# Redesigning a minibinder against a GyrI-like protein

The target was a GyrI-like domain-containing protein from Tateyamaria.

Target sequence: MAEVVTLDALVLGGVRRRFPVVERLALIPSAFDALSVLQRRAGILVSGPETALYQIMGDDIEVTVGVPMDEMLPGFERFEIARARALWHRHRGPLAGLPQVYQMLHAEADAQGLTPTGIAREAYRIIAENDAHNVCDVYLDVE

Starting binder: MFDELFEFIKEFTEEADEIIRGMSVKDRREAIFIITSFVVLFYWEISRLEKSGSPEEAEEAVREYKEGMKEVLEFFKKR

Here is the predicted structure of the unmutated complex.
């Protein structure tokens, strides 16, 4: 079951890209490639769960991807994410379970009369050799 | 129409899991987020189309998601 939680303000160091939704499939990988380059340059100095924040903006989507970071390392851009409310589910296991998570989050928003803001978030807490042990926090922001 | 997409997204994530299991843990993080971004967009698009989409918009979205998901899987098979 999904829970409504309050998400504290968060500072991400990373990259942000905005794409037309119709071109999303060709362009989204570039945001994650850019972050990967920055992380490789920083080495082990960058830690914490990699977080992706997706914001729907009419016909565009904005992707912010980064890690929690107090002082920006070279190349990392600072993104301040405001305090928010969200429906939350902790997914344990492989990717094949995620479609049901998103289906449940949208259904729960409808059932509780909550209005999604157009923001979704993913924080991969654990990526394990045995993916039955992966942990991803999934959030659907609500008003 | 959306029932077919739901089966396709399930198959997509299952096939993606198989590819990702062939990667080192270091390399999985980027692939996982790219794959999940398609899942996020899929459910947002379906929600929008159910509320306000035309049949033509829905058919176009089905084609775009199927093609995009295949391209993403092929991209990772090459890496």
């Amino acid at each position: 079951m999904a829970e409504v939680v309050t998400l504290d303000a968060l500072v991400l160091g990373g990259v942000r890209r905005r794409f037309p939704v119709v071109e999303r499939l060709a362009l989204i990988p570039s945001a994650f490639d850019a972050l990967s380059v920055l992380q490789r340059r920083a080495g082990i100095l960058v830690s914490g769960p990699e977080t992706a924040l997706y914001q729907i903006m009419g016909d565009d989507i904005e992707v912010t991807v980064g890690v929690p970071m107090d002082e920006m390392l070279p190349g990392f851009e600072r993104f301040e994410i405001a305090r928010a409310r969200a429906l939350w589910h902790r997914h344990r296991g492989p990717l094949a379970g995620l479609p049901q998570v998103y289906q449940m989050l949208h259904a729960e928003a409808d059932a509780q009369g909550l209005t999604p803001t157009g923001i979704a978030r993913e924080a991969y807490r654990i990526i394990a050799e045995n993916d039955a042990h992966n942990v991803c926090d999934v959030y659907l922001d609500v008003e | 129409m959306f029932d077919e997409l739901f089966e396709f997204i399930k198959e997509f994530t299952e096939e993606a899991d198989e590819i990702i299991r062939g990667m080192s843990v270091k390399d999985r993080r980027e692939a996982i987020f790219i794959i999940t971004s398609f899942v996020v967009l899929f459910y947002w698009e379906i929600s929008r189309l159910e509320k306000s989409g035309s049949p033509e918009e829905a058919e176009e979205a089905v084609r775009e998601y199927k093609e995009g998901m295949k391209e993403v899987l092929e991209f990772f098979k090459k890496r």

All structures and binding outcomes here came from computation, and none was measured.

## 1. T13→S + D17→E + E30→K

In the binder's first helix, T13 lay against target L95, A96 and P99, and D17 hydrogen-bonded to the L95 and A96 backbone. E30, in the second helix, sat near the target's like-charged D33. The mutant's predicted binding was greatly diminished. No reliable pose emerged to show which mutation was responsible.

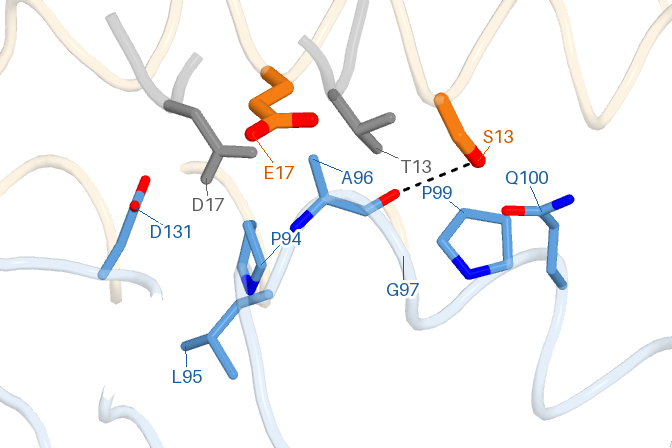
D17→E and T13→S near target L95, A96 and P99, with old side chains gray, new ones orange and target residues blue. Only one of the repeated predictions is pictured each time, with dashes for its possible hydrogen bonds; the discussion ignores those that don't recur across predictions.

## 2. R29→L + F33→L + R79→V

Binder R29 and R79 formed salt bridges with target E50 and D33, respectively, while F33 nestled among target F32, A52, Y124 and their neighbors. When these mutations entered the starting design, predicted binding weakened. The binder docked differently, with both leucines at target I56 and V79 making no lasting contact. Losing two charge pairs and a ring probably loosened the original placement.

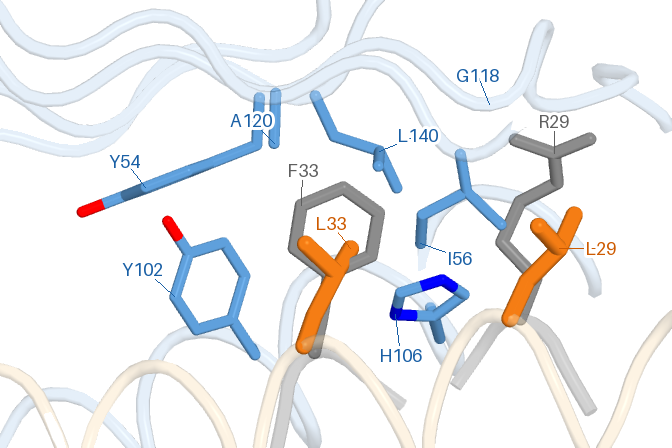
F33→L and R29→L near target Y54, I56 and Y102, with the old binder superposed on the new pose.

## 3. R29→V + E30→K

Binder R29 reached target E50 and I127, and E30 touched target F32 and D33. With both replaced, the modelled complex was much weaker and its geometry uncertain. Lysine might have complemented D33, but any such benefit apparently fell short once the E50 salt bridge was gone.

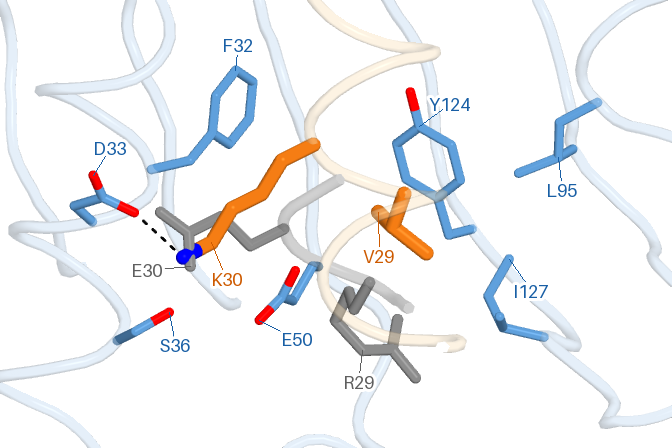
E30→K and R29→V near target F32, D33 and E50.

## 4. F33→L + F38→L

Both rings belonged to the binder's second helix, F33 in its cluster around target Y124 and F38 against target L25. Predicted binding fell sharply in the double mutant. The pose shifted, taking L33 to target I56 and A120 and L38 to P99, and binder D17 lost its bond to the L95 backbone. Leucine preserved hydrophobicity, so ring size or shape probably mattered at one or both sites.

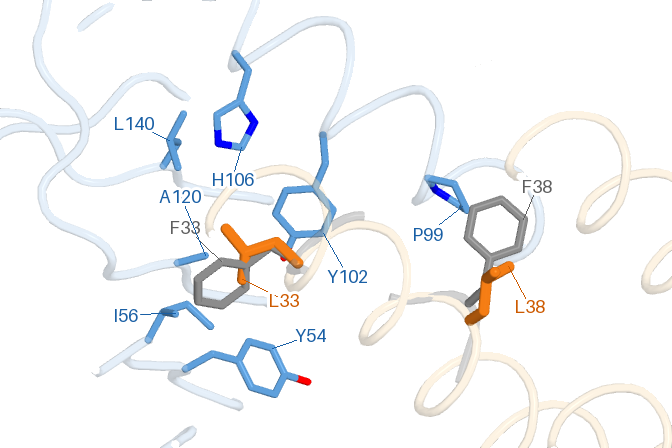
F33→L and F38→L near target I56, P99 and A120, with the old binder overlaid on the new pose.

## 5. V25→I + R28→D + E30→D + I32→K

Binder V25 and R28 lay along the target's I127–E129 loop, R28 bonding to its backbone. E30 faced target D33, and I32 touched target L95, Y124 and I127. These mutations severely weakened predicted binding and left no dependable pose. An acid near E129 and a lysine in a hydrophobic patch were both plausible liabilities.

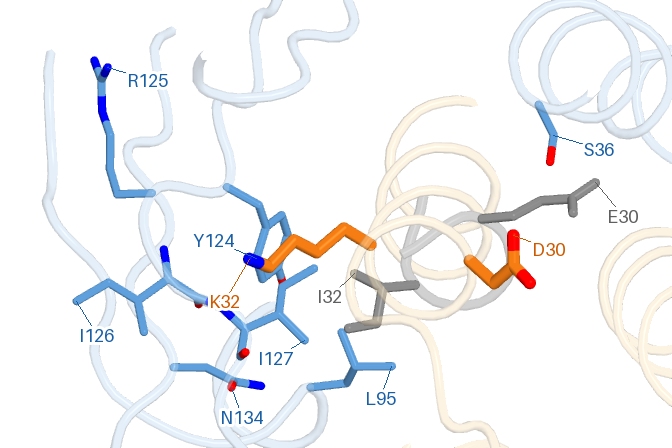
I32→K and E30→D near target S36, L95 and Y124, with the variant placed in the earlier design's pose.

## 6. R29→M + W44→Y

Binder R29 paired with target E50, while W44, farther along the helix, touched only I56. The mutated complex was predicted to be far weaker. The binder rearranged so that M29 met target I56 and Y44 hydrogen-bonded to E50, roughly trading places. This suggested that the arginine's charge helped orient the helix, although the tyrosine could have contributed.

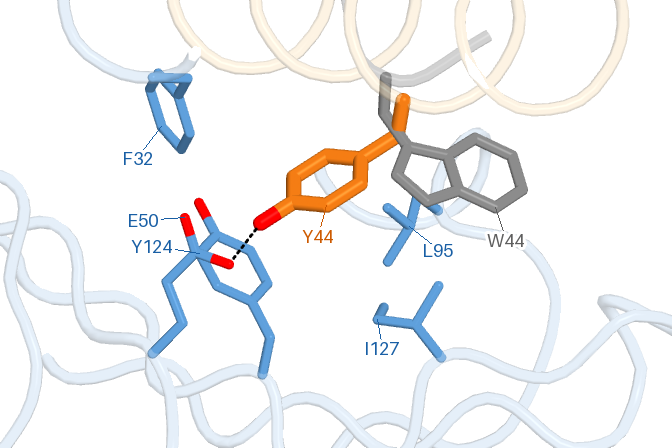
W44→Y near target F32, E50 and Y124, with the old binder superposed on the new pose.

## 7. E30→W + F38→L

Binder E30 bordered target F32 and D33, and F38 rested on target L25. The mutant's computed binding was strongly diminished. W30 spread across target F32, L35, S36, Q39 and E50, L38 still reached L25, and binder T13 slipped off L95. These contacts did not readily explain so large a loss.

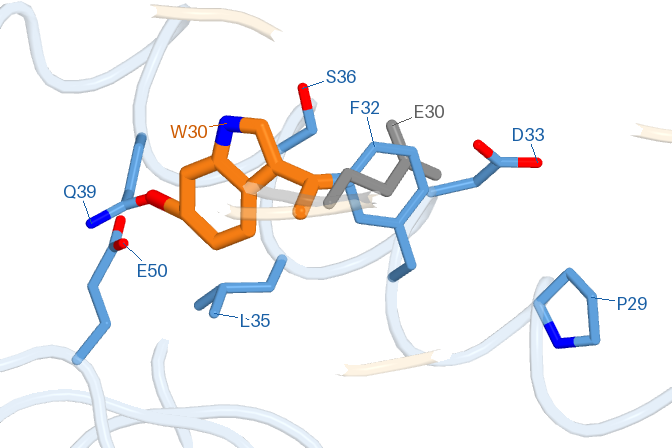
E30→W among target F32, L35, S36, Q39 and E50.

## 8. E30→V + W44→L

Binder E30 held its negative charge close to target D33, and the bulky W44 contacted just I56. When the pair was introduced, predicted binding improved, making this the best design so far.

V30 only grazed target S36, whereas L44 fitted against Y54, I56, G118 and A120. Binder F6 also gained target P99, Q100 and Q103, although Y43 lost its hold on P99. Relief of charge repulsion and a better fit at 44 could each have helped.

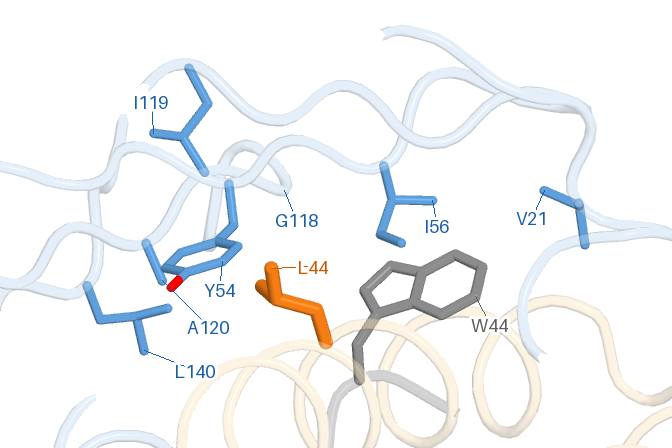
W44→L near target Y54, I56, G118 and A120.

## 9. V40→I + Y43→F + L44→Y

Binder V40 touched target Y54, Y102 and E122, Y43 lay along Y102, Q103 and H106, and L44 occupied its new site by I56. The modelled complex was much weaker than that of design 8. F43 kept the same partners, but I40 reached toward target I56 and I61, Y44 extended to P116, and the pose shifted. Enlarging two side chains a turn apart may have crowded the helix.

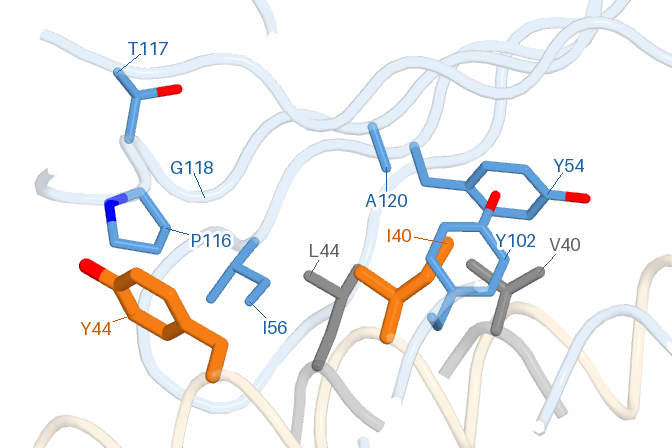
L44→Y and V40→I near target Y54, I56, Y102 and P116.

## 10. T13→S + D17→L + R29→V + A61→L

Binder T13 and D17 held the target segment around L95, R29 paired with E50, and A61 in the third helix brushed target R24. Predicted binding dropped steeply, and the binder could not be placed with confidence. Neither leucine at 17 nor valine at 29 could reproduce the old polar interactions, a likely part of the cost.

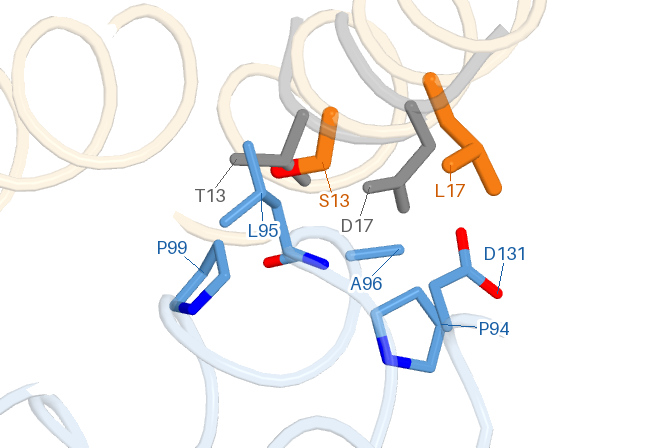
D17→L and T13→S near target P94, L95 and A96, with the variant placed in the earlier design's pose.

## 11. I9→V + T36→S + S47→Y

Binder I9 touched target P99, T36 contacted L95 and L98 while hydrogen-bonding to E122, and S47 scarcely reached H106. Added to design 8, these mutations improved predicted binding, and all were carried forward.

V9 retained P99, and the binder's S36 kept the E122 bond. Y47 lay against target H106, D110 and P116 and hydrogen-bonded to D110. That added surface was an appealing explanation, though the tyrosine was not tested alone.

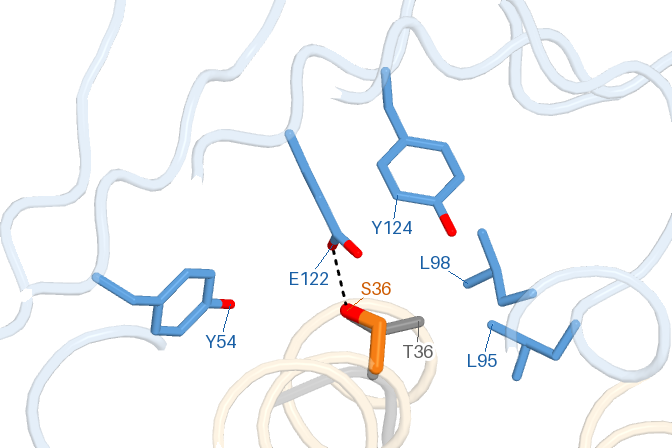
T36→S near target L95, L98 and E122.

## 12. F38→M + V39→Y

Binder F38 covered target L25, and V39 fitted against L98, P99 and Y102. Relative to design 11, the complex was predicted to be far weaker, with no trustworthy pose. Tyrosine may have been too large for the valine's niche, but earlier replacements of F38 had also accompanied losses.

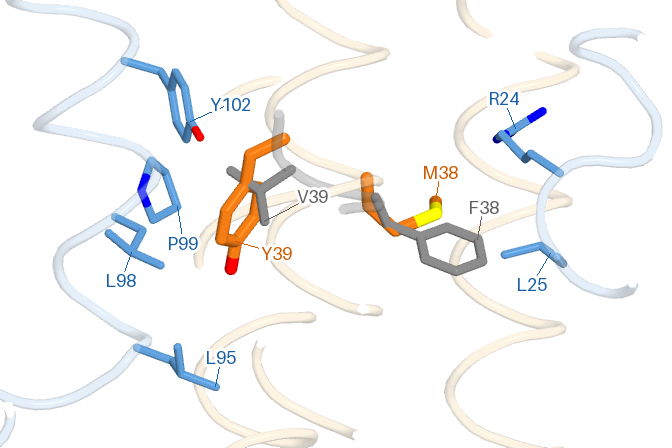
V39→Y and F38→M near target L25, L98, P99 and Y102.

## 13. I34→A + Y43→R + E64→A + Y65→F

Binder I34 touched target P29 and F32, and Y43 lay over P99, Y102 and Q103. In the third helix, E64 formed a salt bridge and Y65 a hydrogen bond with target R24. The mutant's predicted binding was greatly reduced. In a different pose, A34 made only glancing contact, R43 bonded to Q103, and A64 and F65 had no stable partners. Several supports had probably been removed at once.

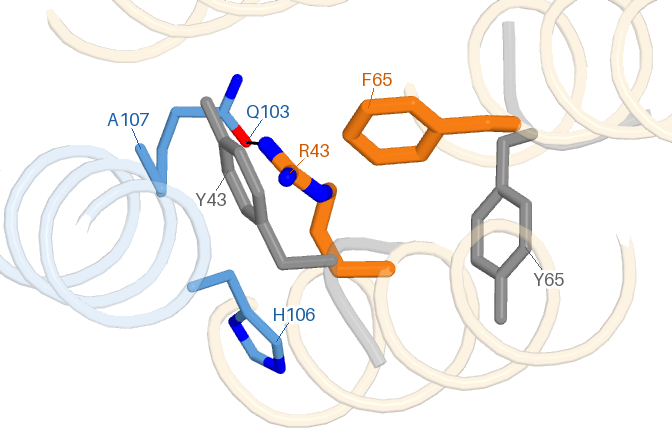
Y43→R and Y65→F with target Q103, H106 and A107, the old binder overlaid on the new pose.

## 14. R21→N + R28→W + R29→Q + F38→L

Binder R21 paired with target D131, R28 bonded to the A128 and E129 backbone, R29 paired with E50, and F38 touched L25. When all four were replaced in the best design so far, predicted binding weakened drastically. The pose was unresolved, but stripping three positive charges from beside an acidic surface was a plausible cause.

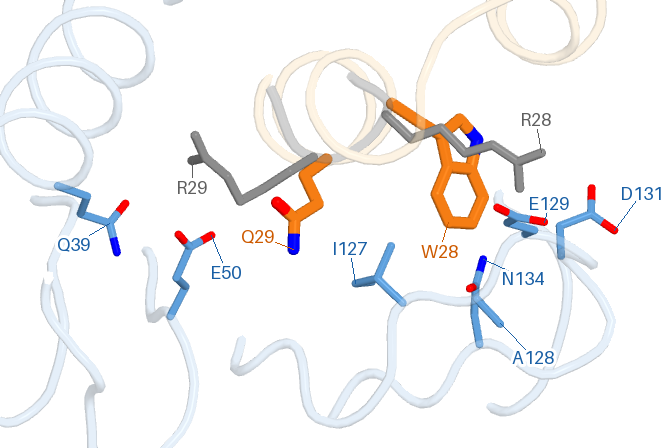
R28→W and R29→Q near target E50, I127 and E129.

## 15. T13→L + S36→N + S37→I

Binder T13 touched target L95, A96 and P99, binder S36 bonded to E122, and S37 sat against I28 and Y54. The computed complex became much weaker. L13 kept its partners, N36 bonded to both E122 and Y124, and I37 touched Y54 and V63. Nearby, however, binder F33 lost target F32 and binder I34 lost P29, suggesting that the added bulk disturbed the helix's seating.

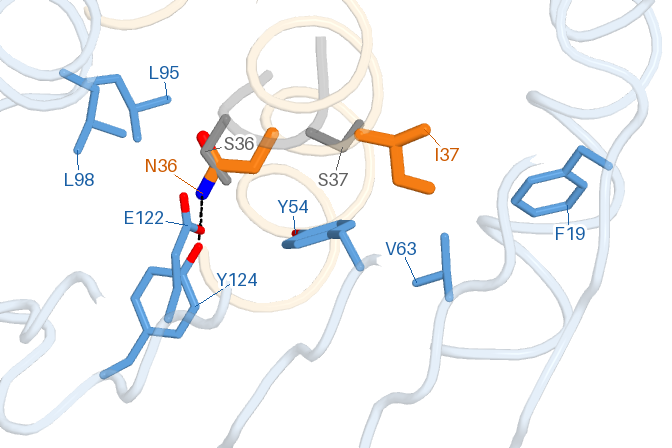
S36→N and S37→I near target Y54, V63, E122 and Y124.

## 16. R21→K + F33→R + S37→V

Binder R21 paired with target D131, F33 lay among target F32, E50, A52 and Y124, and S37 touched I28 and Y54. Predicted binding was diminished in this mutant. K21 found no persistent partner, and V37 kept only Y54. R33 formed a salt bridge with E50 but lost target F32 and A52, so the new charge pair apparently could not repay the missing contacts.

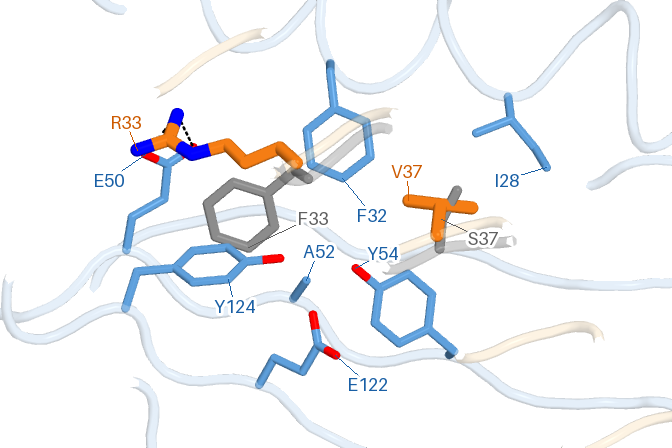
F33→R and S37→V near target E50, Y54 and Y124.

## 17. E14→V + Y43→N

Binder E14 skimmed target A96, while Y43 lay against P99, Y102 and Q103 and bonded to the P99 backbone. When both mutations were introduced, predicted binding weakened. V14 remained peripheral, N43 touched only Y102, and binder Y65 lost its bond to target R24. The missing ring at 43 seemed the likelier cause.

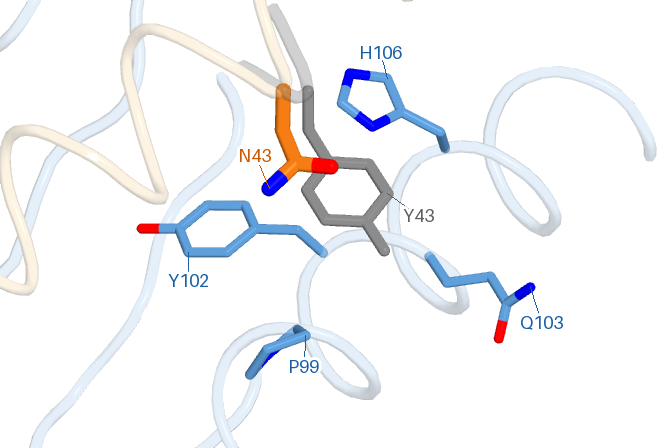
Y43→N near target P99, Y102 and Q103.

## 18. K26→R + Y43→F + L44→Y + Y65→E

Binder K26 had no consistent partner, Y43 covered target P99, Y102 and Q103, L44 touched I56, G118 and A120, and Y65 hydrogen-bonded to R24. The modelled complex was tighter than that of design 11, and the mutations were kept.

R26 contacted target Q39, including a backbone hydrogen bond, and E65 formed a salt bridge with R24. F43 preserved the ring's packing, and Y44 touched I56 and G118. The same F43 and Y44 had appeared in design 9, so context evidently mattered: here V40 was retained, the design 11 mutations were present, and 26 and 65 made new polar contacts.

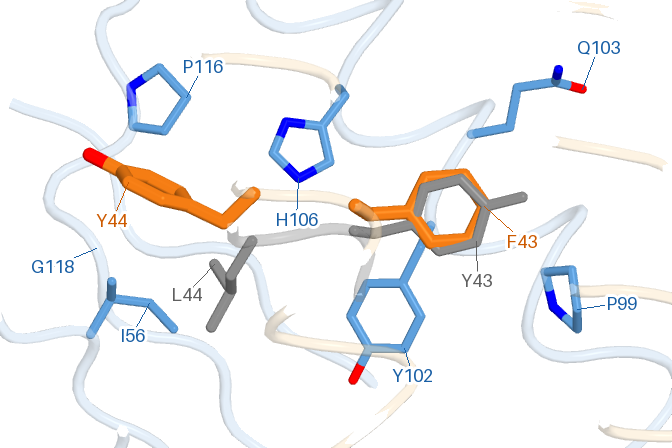
L44→Y and Y43→F near target I56, P99, Y102 and G118.

## The resulting binder and the target's preferences

Design 18 was the best overall, with a confidently modelled interface and far better predicted binding than the start. It carried I9→V + K26→R + E30→V + T36→S + Y43→F + W44→Y + S47→Y + Y65→E.

Final binder: MFDELFEFVKEFTEEADEIIRGMSVRDRRVAIFIISSFVVLFFYEIYRLEKSGSPEEAEEAVREEKEGMKEVLEFFKKR

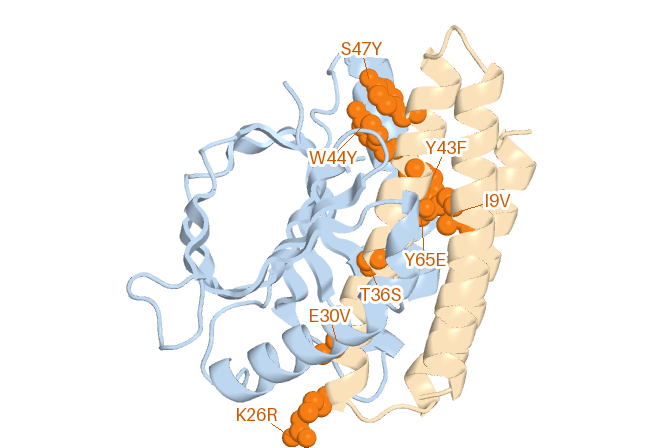
The final complex, with the target pale blue, the binder pale orange and side chains that differ from the start as orange spheres.

Because mutations came in groups, individual preferences remained inferences. The predictions favored a largely hydrophobic second helix, with binder F33 against target A52 and Y124, F38 against R24 and I28, and an aromatic ring at 43 over P99, Y102 and Q103. Between these, they favored compact residues: serines at 36 and 37 and valines at 39 and 40, facing target E122, Y54 and Y102. Position 44 accepted leucine or, in the right context, tyrosine against target I56, and tyrosine at 47 extended the interface to H106 and P116.

Around that core, the predictions favored complementary charges, with binder R21, R28 and R29 meeting target D131, E129 and E50, and binder E65 meeting R24. T13 and D17 held the first helix against the target's L95 region, and valine was the preferred residue tried at 30, near target F32 and D33. The changes to avoid were those seen only in designs with weaker predicted binding: replacing those arginines, especially R29, altering T13 or D17, removing the rings at 33, 38 or 43, putting a charge at 32, and enlarging the small residues in the middle of the second helix.